The target is the long-chain-fatty-acid--CoA ligase FadD13 from Actinomycetes.

Target sequence: MSGRDDEMIVSGGENVFPAEVEDLISGHPDVVEAAAIGVDDKEFGARLRAFVVKKPGADLDEDTIKQYVRDHLARYKVPREVIFLDELPRNPTGKVLKRELRKL

Starting nanobody: EVKLVESGGGLVQPGGSLRLSCAASGGNFRMSVMGWYRQTPGKQRDLVADILDESYINYGDSVKGRFTISRDNTKNTVYLQMNSLKPEDTAVYYCARDDYSSKETGTNNFKYWGQGTQVTVSS

Modelled complex:
Amino acid sequence: MSGRDDEMIVSGGENVFPAEVEDLISGHPDVVEAAAIGVDDKEFGARLRAFVVKKPGADLDEDTIKQYVRDHLARYKVPREVIFLDELPRNPTGKVLKRELRKL
Amino acid sequence: EVKLVESGGGLVQPGGSLRLSCAASGGNFRMSVMGWYRQTPGKQRDLVADILDESYINYGDSVKGRFTISRDNTKNTVYLQMNSLKPEDTAVYYCARDDYSSKETGTNNFKYWGQGTQVTVSS
Repeated sequence: MSGRDDEMIVSGGENVFPAEVEDLISGHPDVVEAAAIGVDDKEFGARLRAFVVKKPGADLDEDTIKQYVRDHLARYKVPREVIFLDELPRNPTGKVLKRELRKL
Repeated sequence: EVKLVESGGGLVQPGGSLRLSCAASGGNFRMSVMGWYRQTPGKQRDLVADILDESYINYGDSVKGRFTISRDNTKNTVYLQMNSLKPEDTAVYYCARDDYSSKETGTNNFKYWGQGTQVTVSS
């Protein structure tokens, strides 16, 4: 079981753990780090939104990340949006602040 | 139960255009991934395109930029607009459908298939 229950979303009736998707995307050779959050979806209840920090000079785009996930996980786990950032927001102890990602 | 009926195939000259349609019945169309595959004799079916909504569309490399998949959820229909057709596009084109909630991983693993429609690009 990937992720914790308090970080689970339900998309189209299926449980999706952002940590599973984050771990996969972070394993891509051109990715420094990734985070994913759930956002409301009129049709499916919720969907994933991913935030990706790519390596300096890397030429990644949204479609590449979506296809990478699609190749390894079930369709309902594929992020519907991929946003590239220079860095993830963090607290002073280094923890990623997902509530700041929700504001973007 | 679930039925898929393709139409719009035919004979066309290189550089021409065709529009394929697939009428779906049964199940929950809005909660399905729709796709188009093509097959030449002796080969496996290749993904041409699939679609869930505007944020989930995939194309095979050989058709990207020339083909456009779309869907109309009020008509339970998926379309494939094929432009700049080449002899290499000659194949039987199949409509495919799978549930959003399918547990299958990877590409090209659809549960339901149509009968196919022939597209022939004359050389």

All structures here are computed, and each change in binding reflects how a structure prediction model rates the interface, not a measurement.

The first mutant combines S55D and Y56F in the nanobody's CDR2 with Y100W in CDR3 (numbering is sequential along each chain), and predicted affinity decreases sharply. Asp55 keeps the serine's backbone hydrogen bond to the target's Lys66 but no longer rests against Arg80. Phe56 stays on the target's Val78 while trading Arg75 for Arg70, and Trp100 loses the tyrosine's hydrogen bond to Arg80. Loosening the hold on that arginine may be the cost, though no single substitution can be blamed. The starting design remains the baseline.

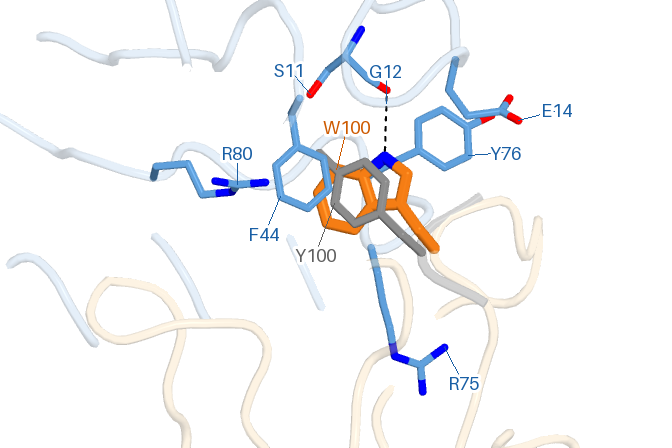
Y100W, with the old side chain in gray, the new one in orange and target residues, including Ser11, Phe44, Tyr76 and Arg80, in blue. Here and below, any dashes link polar atoms that lie close in one sampled model; a bond that most other predictions lack is treated as absent in the text.

N58D, in CDR2, leaves the prediction essentially unchanged. Asn58 only grazes the target's Gln67, and the aspartate brushes Gln67 and Arg70 without forming a salt bridge. Both side chains seem too short to engage this helix, and the substitution is not kept.

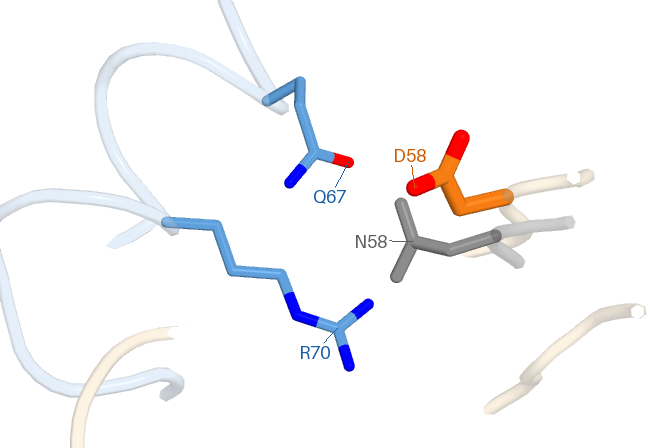
N58D beside the target's Gln67 and Arg70.

With N109Y in CDR3, the modelled interface improves. Asn109 hardly reaches the target's Arg75, whereas Tyr109 hydrogen-bonds to it through the backbone, and the binder's Asp98 stops packing against that arginine. Since the new bond does not use the ring, any benefit may come indirectly, from how the loop sits. This mutant becomes the baseline.

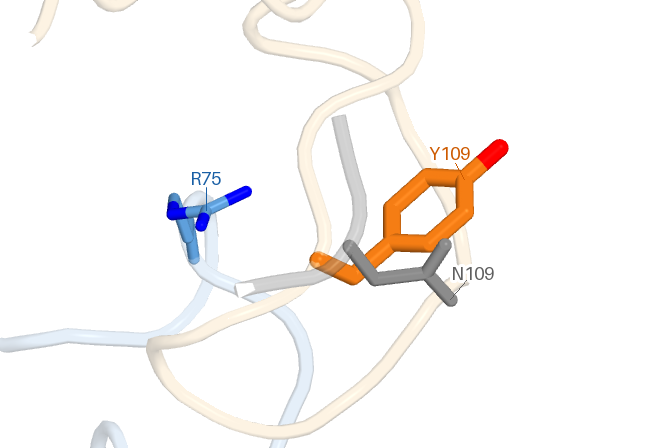
N109Y near the target's Arg75.

The next mutant carries D50N and N58T in CDR2 with Y100T in CDR3, and it comes out far behind in the prediction. The model cannot place it with confidence, so only the old contacts can guide us. Asp50 forms a salt bridge with the target's Arg70, which a neutral amide cannot reproduce. Tyr100 hydrogen-bonds to the target's Ser11 and Arg80 and lies against Gly12, Phe44 and Tyr76, a span threonine is unlikely to cover. Either loss could matter, and the baseline stands.

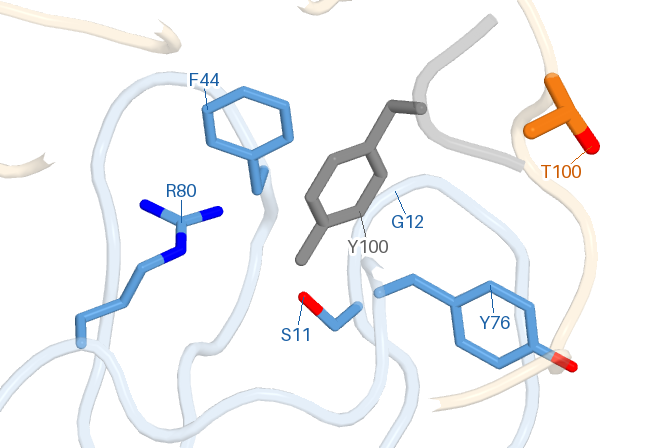
Y100T laid onto the baseline's pose, with the target's Ser11, Gly12, Phe44, Tyr76 and Arg80.

D53K reverses a charge in CDR2 and makes the nanobody much less likely to bind, by the model. Asp53 sits close to the target's Asp41, a like charge, but also forms a salt bridge with Arg80. No reliable complex emerges with lysine, which suggests that pairing with the arginine is worth more than relieving the nearby repulsion. Asp53 stays.

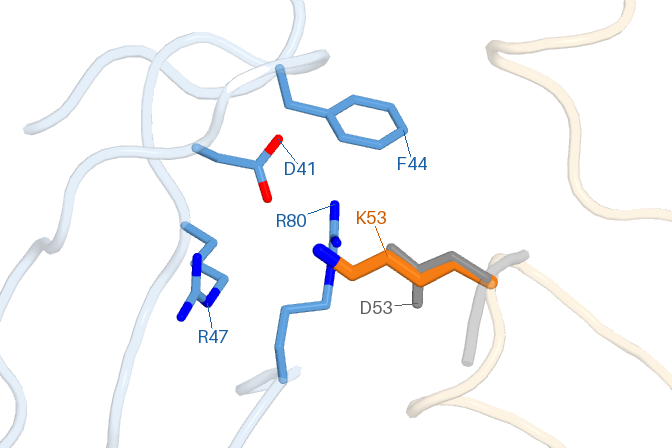
D53K superposed on the baseline's pose, among the target's Asp41, Phe44, Arg47 and Arg80.

Predicted affinity increases with N58F. Where the asparagine only skims the target's Arg70, phenylalanine lies against Lys66, Gln67 and Arg70, and the binder's Tyr56 picks up contact with the target's Arg75. Lysine, glutamine and arginine have polar tips but hydrocarbon stems, and those stems plausibly give a flat ring a good surface to rest on. Phe58 joins Tyr109 in the baseline.

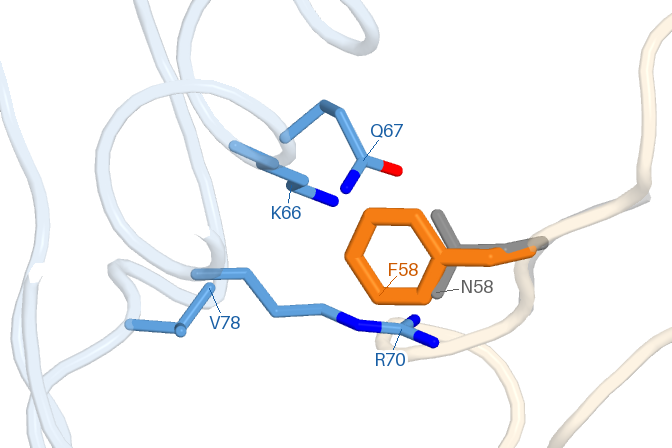
N58F with the target's Lys66, Gln67, Arg70 and Val78.

T105P, in CDR3, comes out level with the baseline. Threonine touches the target's His72 and Leu73, while proline keeps only His72. The loop apparently tolerates proline's restricted backbone, and the Leu73 contact seems dispensable. The baseline keeps its threonine.

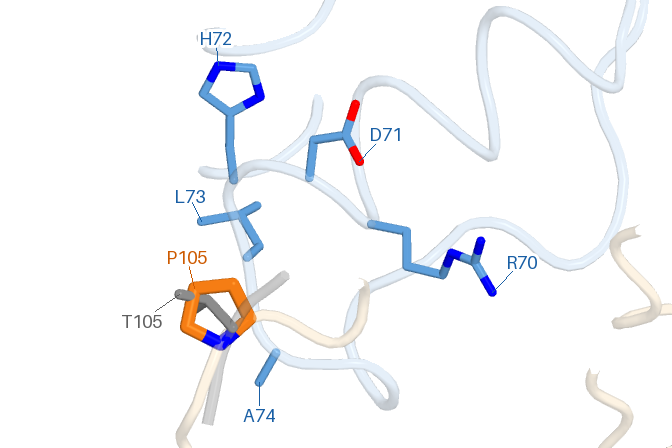
T105P alongside the target's stretch from Arg70 to Ala74.

When L52D is introduced in CDR2, the modelled interface deteriorates severely. Leu52 makes a hydrophobic contact with the target's Phe44, and the aspartate mutant has no dependable placement. A carboxylate is costly to strip of water and a poor partner for a phenyl ring, which probably explains the loss. Leucine is retained.

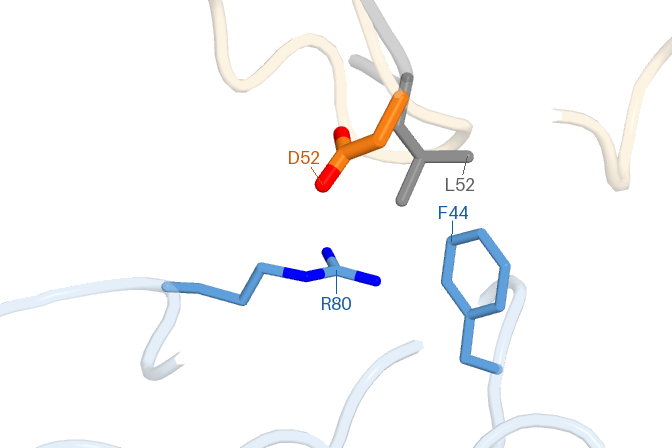
L52D laid onto the baseline's pose, next to the target's Phe44 and Arg80.

Y109E makes no appreciable difference to predicted affinity. The backbone hydrogen bond to the target's Arg75 disappears and glutamate finds no lasting partner, while the binder's Tyr56 gains contact with the target's Arg80. Neither the ring nor that bond looks essential, so the contacts do not fully explain the earlier gain from tyrosine. The baseline is unchanged.

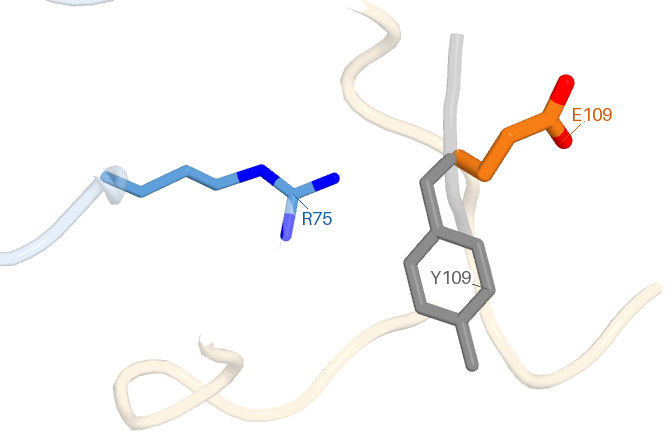
Y109E near the target's Arg75.

Three CDR3 substitutions, S101R, T105P and Y109N, together come out ahead in the prediction. Arg101 keeps the serine's contact with the target's Glu14 and adds Gly12. Pro105 again touches His72 without Leu73, and the restored Asn109 keeps the backbone bond to Arg75. Elsewhere in the binder, Gly106 gains backbone hydrogen bonds to the target's Leu73 and Arg75, and Ser55 gains a bond to Arg80, while Lys103 lets go of the target's Tyr76.

A resettled loop could account for this. Proline alone was neutral, but Arg101 is never tested alone, so the credit belongs to the combination. All three are carried into the baseline.

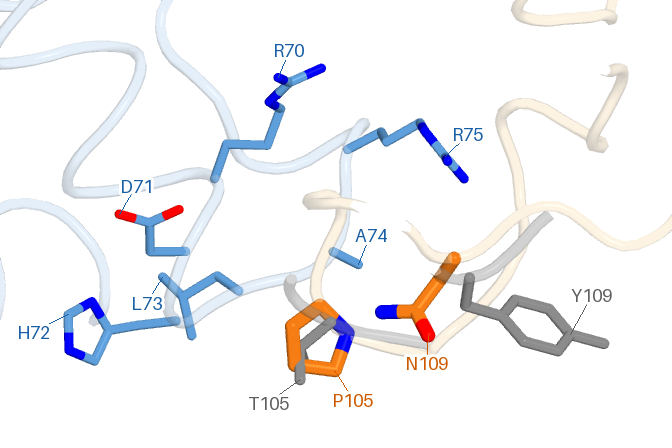
T105P and Y109N with the target's residues Arg70 through Arg75.

R101W lowers predicted affinity. Tryptophan leaves the target's Glu14 and spreads over Ser11, Gly12, Phe44 and Tyr76, the patch that the binder's Tyr100 already occupies. Tyr100 loses its hydrogen bond to Ser11, and Met31 in CDR1 comes off Gly12. The large ring seems to gain its contacts at its neighbours' expense, and Arg101 stays.

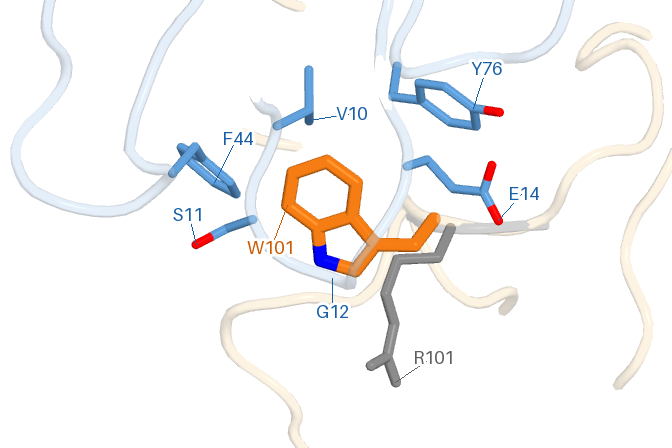
R101W among the target's Ser11, Gly12, Glu14, Phe44 and Tyr76.

F58E falls far behind the baseline in the prediction. Glutamate forms a salt bridge with the target's Arg70 but gives up the ring's packing along the helix. Nearby, the binder's Ser55 loses its bond to the target's Lys66 and its packing on Arg80, and Tyr56 parts from the target's Val78. One added charge pair appears a poor exchange for a well-seated CDR2, so Phe58 is kept.

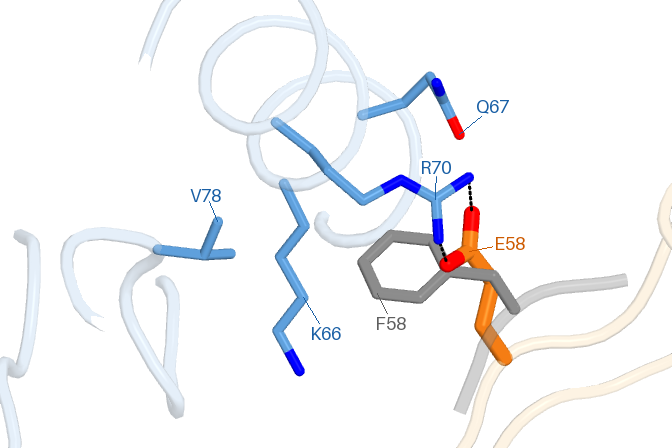
F58E with the target's Lys66, Gln67, Arg70 and Val78.

By the model, the D50W mutant is far less likely to bind. It replaces the salt-bridge partner of the target's Arg70 with a bulky, neutral ring, and no trustworthy arrangement of the complex results. Lost charge and crowding cannot be separated here, although the triple mutant containing D50N also lacked this charge and fared as badly. Asp50 remains.

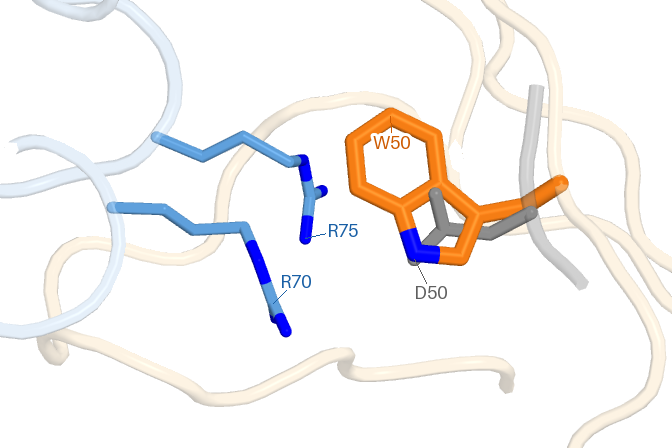
D50W beside the target's Arg70 and Arg75.

The modelled interface deteriorates with G106L in CDR3. Gly106 makes backbone-to-backbone hydrogen bonds with the target's Arg70 and Leu73, and its backbone also bonds to Arg75. Leucine merely grazes Arg75, and the binder's adjacent Thr107 loses bonds to the target's Gln67 and Arg70. Having no side chain probably lets glycine bring the two main chains together, and it stays in the baseline.

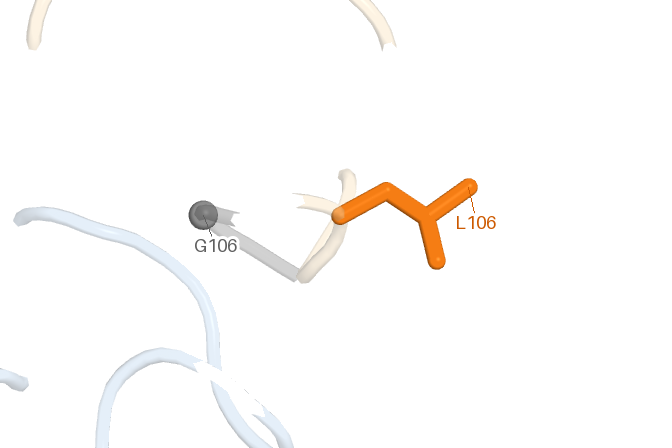
G106L, with the old binder laid onto the new pose and no target residue near enough to be drawn.

Combining D53L in CDR2 with Y100W and S102G in CDR3 brings a steep decrease in predicted affinity. The pose is too uncertain to read new contacts from. Leucine cannot replace Asp53's salt bridge to the target's Arg80, and tryptophan lacks the hydroxyl of Tyr100, another partner of that arginine. Ser102 has only glancing contact with the target's Ala74, Arg75 and Tyr76, though glycine could loosen the loop. The result fits an important role for Arg80 without isolating it, and none of the three is kept.

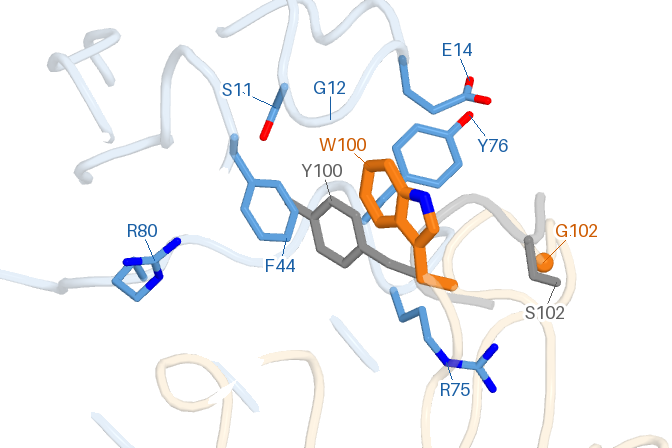
Y100W and S102G with target residues including Ser11, Phe44, Arg75, Tyr76 and Arg80.

G106W comes out behind in the prediction. Tryptophan does lean on the target's Arg70, but the glycine's backbone bonds vanish, and the binder's Thr107 again loses bonds to the target's Gln67 and Arg70. An aliphatic and an aromatic side chain now do similar damage, strengthening the inference that this position has no room for bulk. Gly106 is retained.

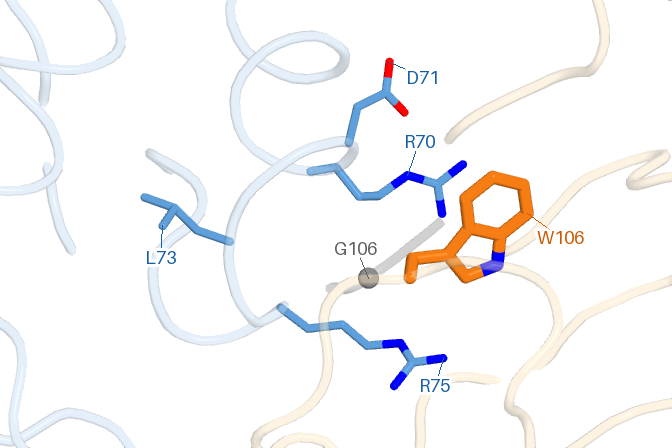
G106W near the target's Arg70, Asp71, Leu73 and Arg75.

With F58M, predicted affinity decreases. Methionine keeps contact with the target's Arg70 and reaches Asp63, but leaves Lys66 and Gln67. Hydrophobicity alone seems insufficient, perhaps because a flexible chain covers this face of the helix less well than a broad, rigid ring. The baseline keeps Phe58.

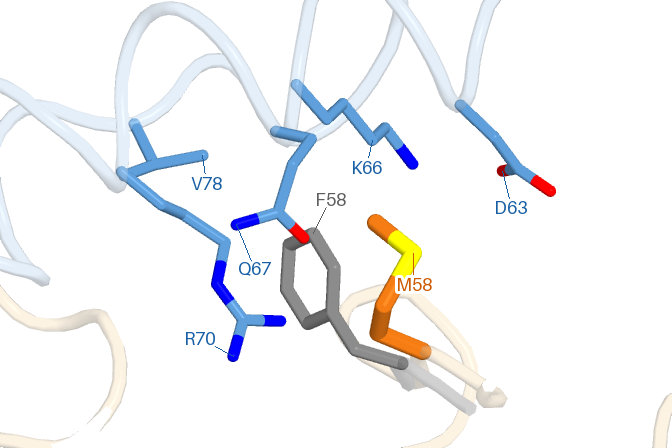
F58M with the target's Asp63, Lys66, Gln67 and Arg70.

T107D, in CDR3, leaves the modelled interface about as good as before. Thr107 hydrogen-bonds to the target's Gln67, Arg70 and Asp71. Aspartate exchanges that network for a salt bridge with Arg70, close to the like charge of Asp71. In the binder, Gly106 and Asn109 lose backbone bonds, while the side chains of Lys103 and Asn109 gain bonds to the target's Tyr76 and Arg75, respectively. Gains and losses may roughly cancel, and the substitution is not adopted.

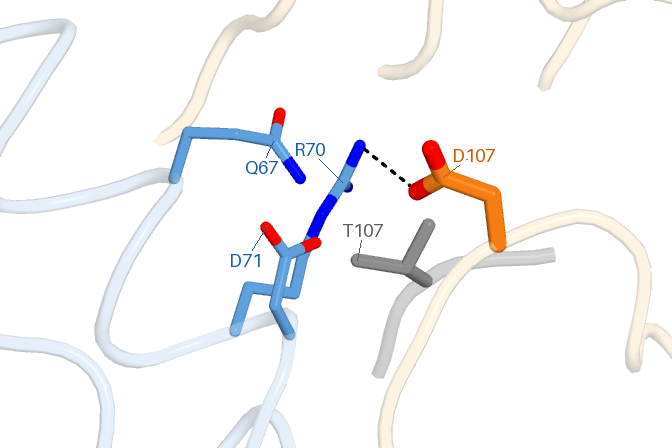
T107D beside the target's Gln67, Arg70 and Asp71.

Y56E, in CDR2, makes binding much less likely, by the model. Tyr56 lies against the target's Arg75, Val78 and Arg80. Glutamate keeps Val78 and forms a salt bridge with Arg75, and the binder's Asp53 gains another with the target's Arg47. However, the ring's packing against both arginines is gone, and Gly106 and Thr107 in CDR3 lose hydrogen bonds. As at position 58, matching charges apparently cannot replace aromatic packing, and Tyr56 stays.

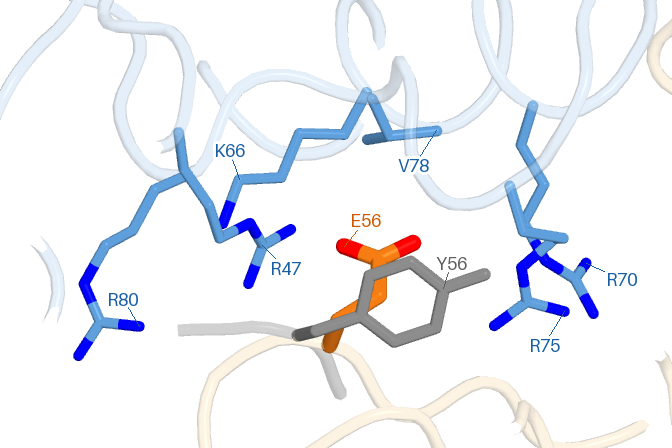
Y56E among target residues including Arg47, Arg75, Val78 and Arg80.

The best design overall carries N58F, S101R and T105P, with position 109 back at its original asparagine. It comes out far ahead of the starting nanobody in the prediction, and its interface is modelled with confidence.

Final nanobody: EVKLVESGGGLVQPGGSLRLSCAASGGNFRMSVMGWYRQTPGKQRDLVADILDESYIFYGDSVKGRFTISRDNTKNTVYLQMNSLKPEDTAVYYCARDDYRSKEPGTNNFKYWGQGTQVTVSS

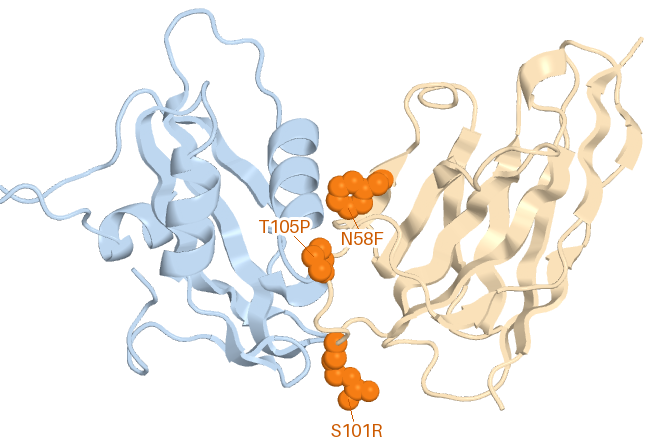
The whole final complex, with the target in pale blue, the binder in pale orange and the side chains that differ from the start as orange spheres.

The predictions favor a binder that meets the target's Arg70, Arg75 and Arg80 with both acids and aromatic rings, each in its own place. The binder's Asp50, Asp98 and Asp53 supply the respective salt bridges, while Phe58, Tyr56 and Phe110 supply packing, although Asp98 and Phe110 are never varied. Around the target's Phe44, the model prefers a hydrophobic side chain at binder position 52. Tyrosine at 100 suits the same patch because it both packs and hydrogen-bonds, though it is only ever replaced alongside other residues.

Further along CDR3, the predictions favor glycine at 106 for close backbone pairing, and Arg101 with Pro105 and Asn109 as a set. Positions 105, 107 and 109 tolerate some change. The things to avoid are acids in place of the hydrophobic or aromatic residues at 52, 56 and 58, loss of the aspartates at 50 and 53, tryptophan at 101, and bulk at 106. Although this site is rich in arginine, no mutant that adds an acidic residue increases predicted affinity.